# Side-chain swaps in a minibinder against a Pseudomonas RimI-like acetylase

The starting design was a helical minibinder of 73 residues, modelled with its second helix lying against a ribosomal protein S18 acetylase RimI-like enzyme from Pseudomonas.

Starting binder: MMSREEFYQRAYNGNPFLFEDRIDILLNEGLTEAEIIRKLAEEIGKVSEEEVREFFDENRDYLAKEFGLAKRP

Target: MSSNSLIVRPATSADASAIASVQVLSWQQAYAGLIPDQYLGALQRSISRREAFWCESIAAGRTHLSLVCVNQQVIGFIAIGPCRDEGVSAGEMGEVTALYLLPGYWRTGAGRALWAAGLRRLVEQGYRQAMLWVLSENVRARRFYDQAGWLPEPDSERSLLIGGASLREIRYRSPMLSSMPGR

Here is the predicted structure of the unmutated complex.
């Protein structure tokens, strides 16, 4: 019998190194073919800066991260906070700002476990709905959000500059969070 | 005076990593700070070269620490 149960827990500053590594590896895998290869390769040099960012952000309480672990190894995280978009009621609209998994852990239930934790945290923070931005061409991520019952906002598409390349992203909106499964 | 958060919102849709990752790439390609500022303004298109330079000046201590850029008088 496998002992690889999924453990979901809040992040602490001690997790910053693992969070930075997951972020970089996930970008390198998820965005291959969508973002320039030289940018993705250069991300390896960014790990120390990302670690410092996450360590400070968690310690300051500016972001709320939940981790998923297998055998004490951090294999993914979700980050949530207030929606930063213009024209949105900050007290009622949250945002999923990151959802990442190490390669090989998709389709293991880890993504859904993180998602549930992120939604619970959004409700705990008092948000009635939430939004997220996703690259328009990221079919896997969009399918995940579609299946979670979130809807794309068709007039929301905007440009995003990554590594000198212009890509498009689209915003998704949740249903009312109080009505979602997993309460 | 433009905060990092305000600049990232105008230039990178609020993503704090895209700007800093781009600076690292351009430095490793051998560009000087002046060349980086000019190139970022051209790429972003929503900020002027003067606005990018002002951002660099207002965040000099941070950029010097993170990227080894020279302090300016």
């Amino acid at each position: 019998m496998s002992s690889n149960s999924l453990i979901v827990r809040p992040a602490t500053s001690a997790d910053a190194s693992a969070i930075a590594s997951v972020q970089v590896l996930s970008w390198q895998q998820a965005y291959a073919g969508l973002i320039p290869d030289q940018y993705l390769g250069a991300l390896q040099r960014s790990i120390s800066r990302r670690e410092a960012f996450w360590c400070e952000s968690i310690a300051a309480g500016r972001t709320h991260l939940s981790l998923v672990c297998v055998n004490q190894q951090v294999i993914g995280f979700i980050a949530i906070g207030p929606c930063r978009d213009e024209g949105v009621s900050a007290g009622e609209m949250g945002e999923v700002t990151a959802l990442y998994l190490l390669p090989g852990y998709w389709r293991t239930g880890a993504g859904r476990a993180l998602w549930a934790a992120g939604l619970r945290r959004l409700v705990e923070q008092g948000y009635r709905q939430a939004m997220l931005w996703v690259l328009s061409e990221n079919v896997r991520a969009r399918r995940f959000y579609d299946q979670a019952g979130w809807l794309p906002e068709p007039d929301s598409e905007r440009s995003l500059l990554i590594g000198g390349a212009s890509l498009r992203e689209i915003r998704y909106r949740s249903p009312m969070l109080s009505s979602m499964p997993g309460r | 005076m433009m905060s990092r958060e305000e600049f990232y919102q105008r230039a990178y849709n609020g993503n704090p990593f895209l700007f800093e990752d781009r600076i690292d790439i351009l430095l490793n390609e051998g560009l000087t700070e002046a060349e980086i500022i000019r190139k970022l303004a051209e790429e972003i298109g929503k900020v002027s070269e003067e606005e990018v330079r002002e951002f660099f000046d207002e965040n000099r201590d941070y950029l010097a620490k993170e990227f080894g850029l020279a302090k300016r008088p």

Along helix 2, binder P16 and F17 rested on target F53, while binder L18 lay against target W27, L160 and I162. Binder D21 and D24 faced a basic stretch of the target formed by R45, R49 and R50. The loop preceding helix 2 reached target R84 and the strand carrying R158.

All structures and binding outcomes were computed rather than measured. Each trial made one or two swaps in the template, meaning the best binder up to that point.

## Trial 1. L18Q/D24A

The L18Q/D24A variant was predicted to bind the target far worse, and it could not be placed reliably. The swaps removed both a leucine from the target's nonpolar W27, L160 and I162 patch and a salt bridge to target R45, so their costs could not be separated.

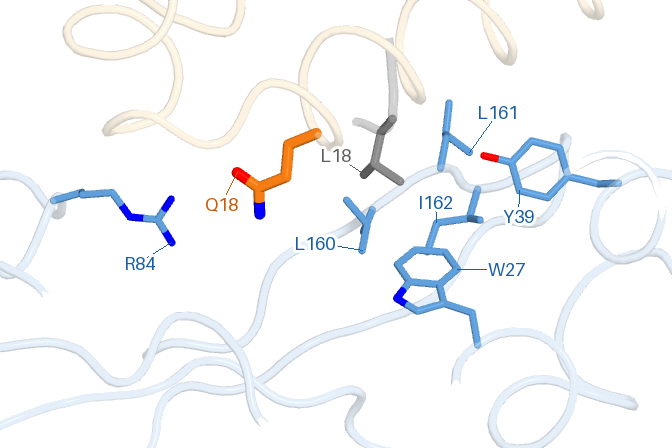
L18Q near target W27, L160 and I162, with the old side chain gray, the new one orange and target residues blue. Here and below, any dashes link polar atoms that lie close in one sampled model; the text follows the consensus of the predictions, so the two can differ.

## Trial 2. E20F

With E20F introduced, predicted binding stayed about the same, and the swap was not kept. The phenylalanine lay against target R49, which the glutamate had only grazed. Binder E66 gained a salt bridge and a backbone hydrogen bond to that arginine, while binder D21 and D24 lost their bridges to target R49 and R45, respectively. These changes may have cancelled out.

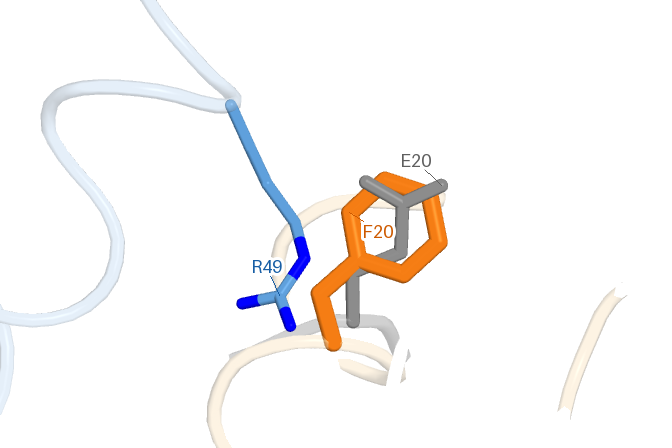
E20F beside target R49.

## Trial 3. N13K

Binding was computed for N13K, which weakened it. The asparagine had touched target L160 and hydrogen-bonded to target E169 and the S159 backbone. Lysine exchanged these contacts for a backbone hydrogen bond to target R84 and brought positive charge close to target R158. A short, neutral amide probably fitted the strand better.

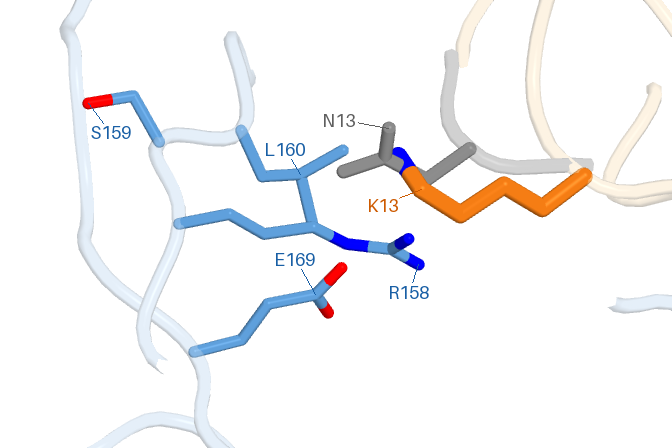
N13K with target R158, S159, L160 and E169.

## Trial 4. E20Q/R22N

The modelled verdict on E20Q/R22N was reduced binding. Binder Q20 settled against target R49, but N22 scarcely reached target G163, where the longer arginine had rested. Binder N13 also lost its hydrogen bond to target E169. Shorter reach at position 22 was a plausible cause, although neither swap was tested alone.

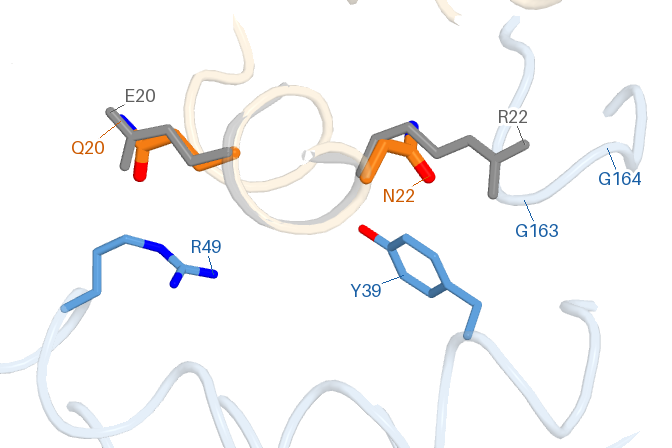
E20Q and R22N with target Y39, R49, G163 and G164.

## Trial 5. G14Q/P16I

The predicted interaction between the target and the G14Q/P16I variant suffered. Glutamine leaned on target R84 in place of the glycine's backbone hydrogen bond, and isoleucine kept the proline's contact with target F53. Binder N13 let go of target S159 and L160, and binder R22 left target G163. Glycine and proline both strongly influence backbone shape, so replacing them may have shifted the loop.

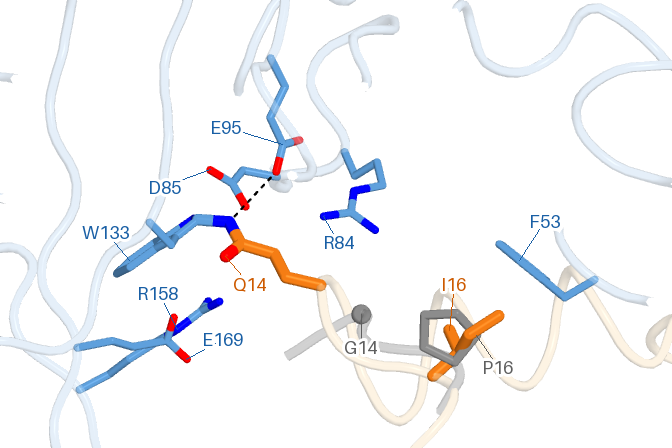
G14Q and P16I with target residues including F53, R84 and R158.

## Trial 6. Y12L

Y12L was tried, and binding dropped in the model. The tyrosine had lain on target L161, whereas the smaller leucine found no lasting partner. Binder N13 lost target S159, L160 and E169, bonding to target D85 instead. The ring may have helped hold the adjoining loop against the target strand.

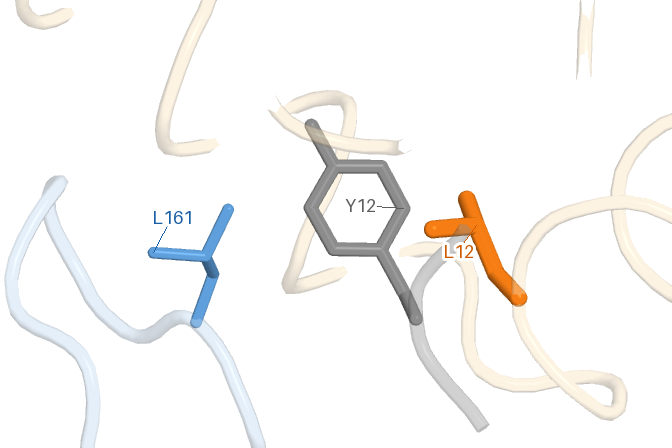
Y12L beside target L161.

## Trial 7. L18G/D24S

The L18G/D24S variant was expected to bind worse, and its position on the target was uncertain. Glycine left no side chain to cover the target's nonpolar patch, and serine could not form a salt bridge with target R45. Either loss could have contributed.

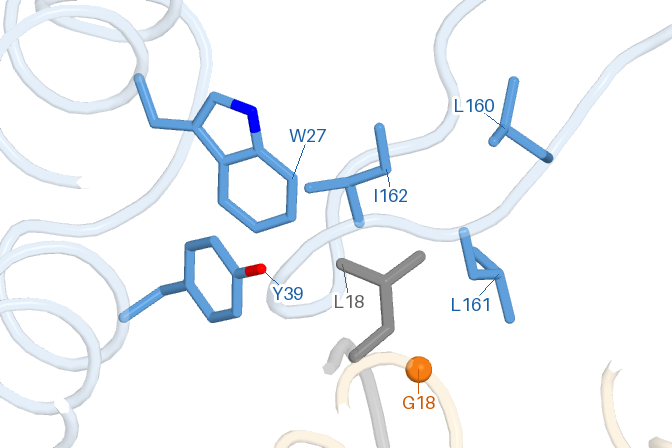
L18G with target W27, Y39, L160, L161 and I162.

## Trial 8. L18K

Introducing L18K weakened predicted binding greatly and left no dependable binding geometry. This single swap showed that a change at position 18 could be costly even with binder D24 intact. The likely reason was that target W27, L160 and I162 suited a nonpolar partner and offered little to offset burying a charge.

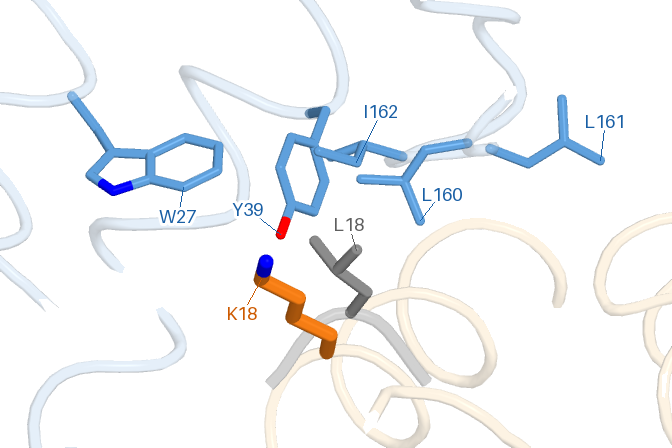
L18K with target W27, Y39, L160, L161 and I162.

## Trial 9. D21M/N28E

D21M/N28E was evaluated and hurt predicted binding, with no trustworthy placement emerging. Binder D21 had hydrogen-bonded to target Y39 and paired with target R49 and R50, a role methionine could not fill. That loss seemed the likelier cause, but the share due to N28E, beside target R45, was unknown.

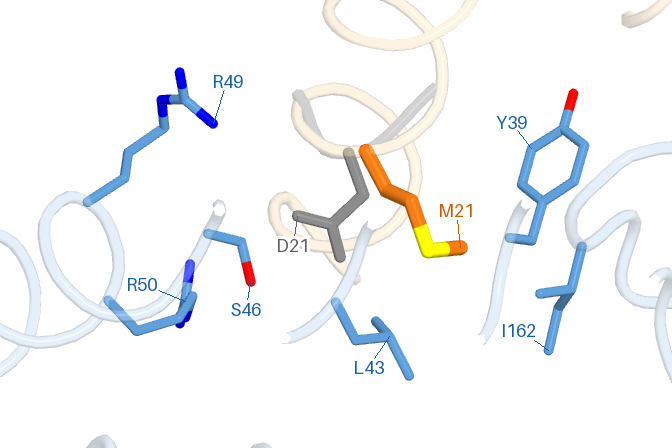
D21M with target residues including Y39, R49 and R50.

## Trial 10. N28R

The computed verdict on N28R was improved binding, and this variant became the template. Arginine lay against target R45, as asparagine had, despite the like charges, and binder N13 lost its hydrogen bond to target E169. The contacts did not explain the gain.

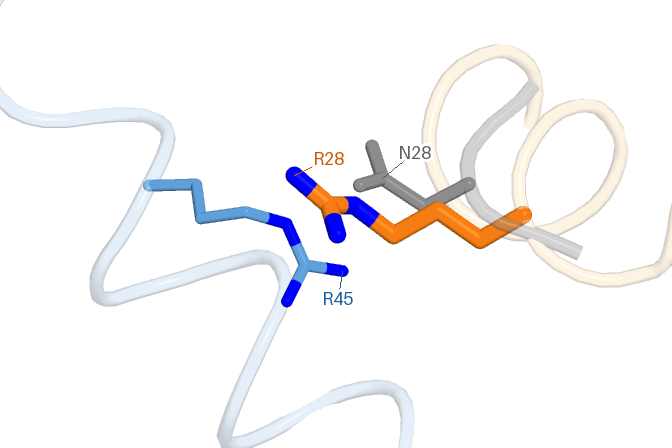
N28R beside target R45.

## Trial 11. F17V/E66Y

With F17V/E66Y, the modelled interaction suffered badly. Binder F17 had spanned target R50, F53 and W54; valine touched target W27 and R50 but reached neither F53 nor W54. Binder Y66 kept contact with target R49 and added S48. Lost aromatic packing was a reasonable explanation, though F17V was not tested alone.

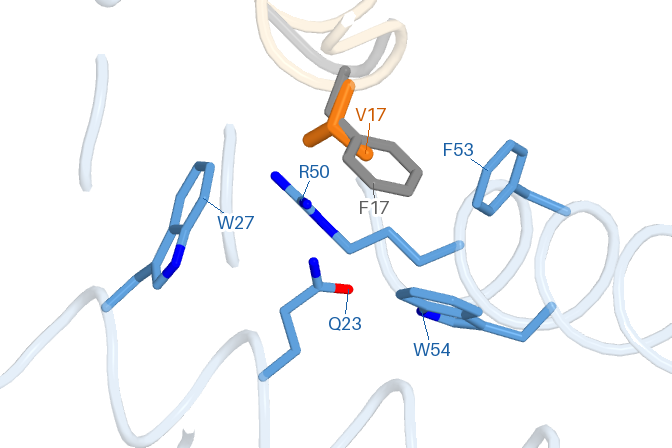
F17V with target Q23, W27, R50, F53 and W54.

## Trial 12. Y12W/E66R

When Y12W/E66R was tried, predicted binding fell steeply. Binder Y12 only brushed the target in this template, whereas tryptophan lay on target L161 and hydrogen-bonded to its backbone. Binder R66 stayed on target R49 and paired with target E56. However, binder N13 left target L160, and binder E20 lost the salt bridge to target R49 that it made in this template. These mixed changes did not readily account for so large a fall.

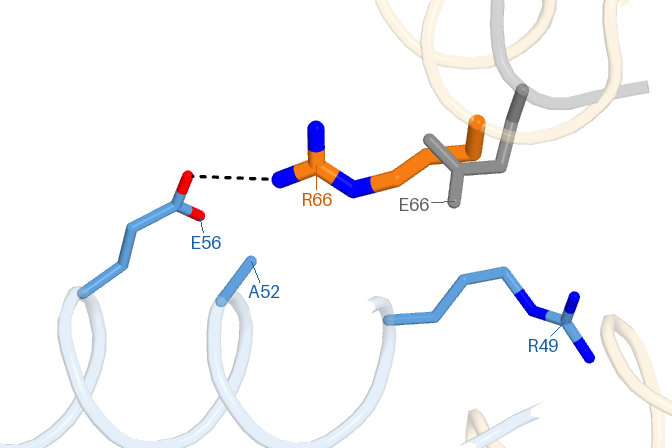
E66R with target R49, A52 and E56.

## Trial 13. G14K/L18E

The G14K/L18E variant bound worse in the prediction. Lysine paired with target D85 but sat near the like charges of target R84 and R158. Glutamate gave up the leucine's contacts with target W27 and L160, forming hydrogen bonds to target Y39 and the G163 and G164 backbone. The new polar bonds apparently failed to offset lost nonpolar packing, charge repulsion, or both.

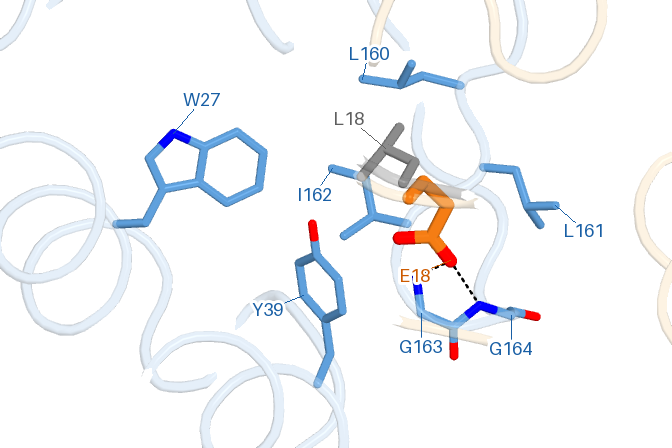
L18E with target residues including W27, Y39, L160, G163 and G164.

## Trial 14. P16Y/E66Q

Once P16Y/E66Q was introduced, computed binding weakened. The two positions kept their partners, target F53 and R49 respectively, but binder N13 lost contact with target L160 and binder I25 with target Q38. These distant losses suggested a shift in how the binder sat, which could not be assigned to either swap.

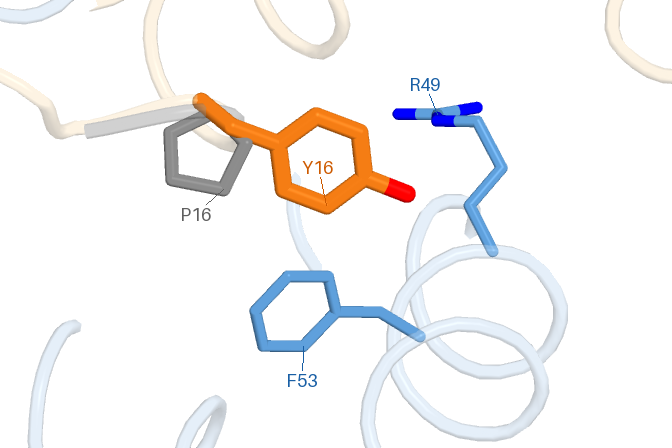
P16Y with target R49 and F53.

## Trial 15. N15R/E20L

Binding was modelled for N15R/E20L, which helped it, and both swaps joined the template. Binder N15 had hardly touched target W27; arginine reached target L160 and formed a salt bridge with target E169, despite nearby target R84 and R158. Leucine replaced the E20 salt bridge to target R49 with packing, and binder E66 took over the charge pairing. Binder N13 regained its bond to target E169, while binder F17 left target W54. A better anchored loop may have contributed, but the gain belonged to the pair.

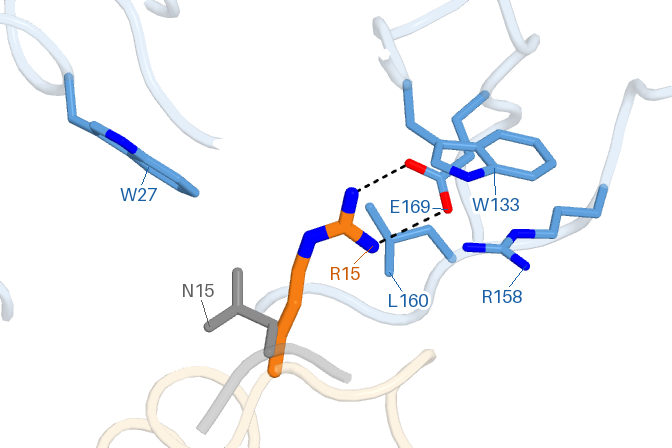
N15R with target W27, W133, R158, L160 and E169.

## Trial 16. R28H/N59I

For R28H/N59I, the predicted verdict was improved binding, and both swaps were carried forward. Histidine, usually neutral, kept the contact with target R45 without placing a like charge beside it. Binder position 59, in helix 4, had no lasting target contact before or after. Relief of repulsion was the simplest reading, although an indirect effect of N59I remained possible.

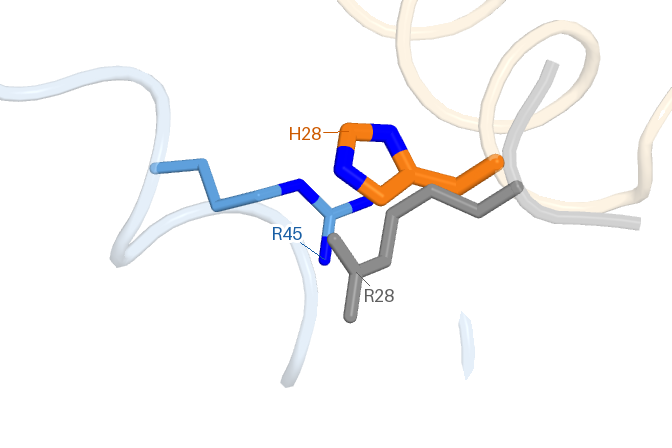
R28H beside target R45.

## Trial 17. R4K

The computed interaction between the target and the R4K variant was essentially unaffected, and the template stayed as it was. Neither side chain at this helix 1 position engaged the target steadily, and the charge was conserved. Contacts around target R49 rearranged without evident consequence.

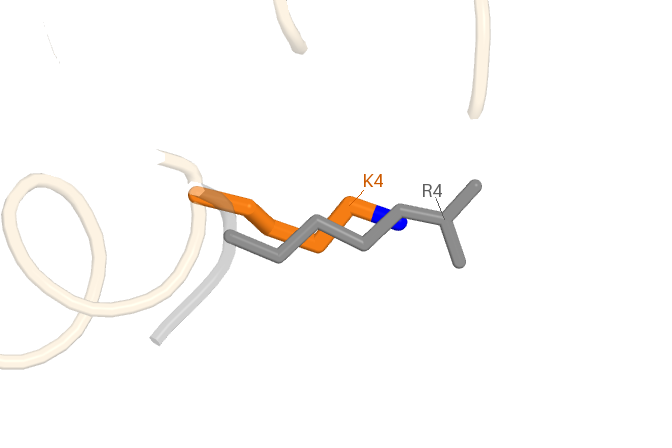
R4K, with no target residue near enough to be drawn.

## Trial 18. E29N

E29N was tried, and modelled binding held steady, so the swap was not retained. Both side chains hydrogen-bonded to target Q38, suggesting that this contact did not need a negative charge.

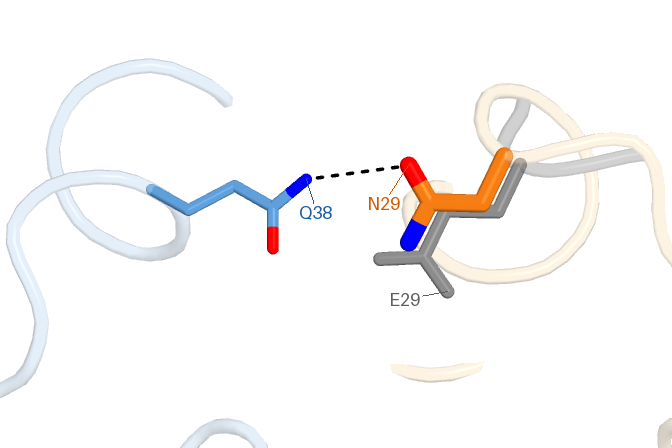
E29N beside target Q38.

## Final design and interface preferences

The best design came from trial 16. It carried N15R/E20L/N28H/N59I relative to the start and was predicted to bind far better, with a confidently modelled interface.

Final binder: MMSREEFYQRAYNGRPFLFLDRIDILLHEGLTEAEIIRKLAEEIGKVSEEEVREFFDEIRDYLAKEFGLAKRP

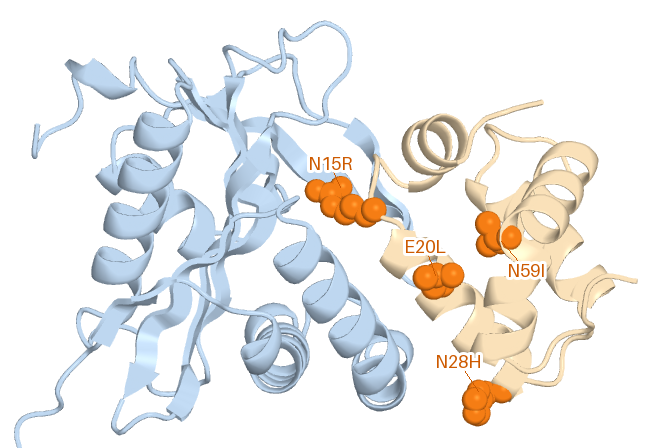
The final complex, with the target pale blue, the binder pale orange and side chains that differ from the start shown as orange spheres.

The predictions favored a nonpolar centre on binder helix 2, most clearly L18 against target L160 and I162. Paired swaps also supported an aromatic residue at binder position 17 against target F53, and an acid at 21 facing target Y39, R49 and R50.

In and beside the binder loop, they favored tyrosine at 12, a short amide at 13 and, less certainly, glycine at 14. Arginine at 15, reaching target E169, was favored together with leucine at 20 on target R49. At binder position 28, histidine against target R45 did best, though it was tested only alongside N59I. Binder positions 4 and 29 tolerated the swaps tried.

The predictions argued against polar, charged or absent side chains at binder position 18, lysine at 13 and leucine at 12. Every pair that replaced binder P16, R22 or E66 also fared worse. Added contacts were no assurance of predicted gain, particularly when binder N13 lost its place against target L160.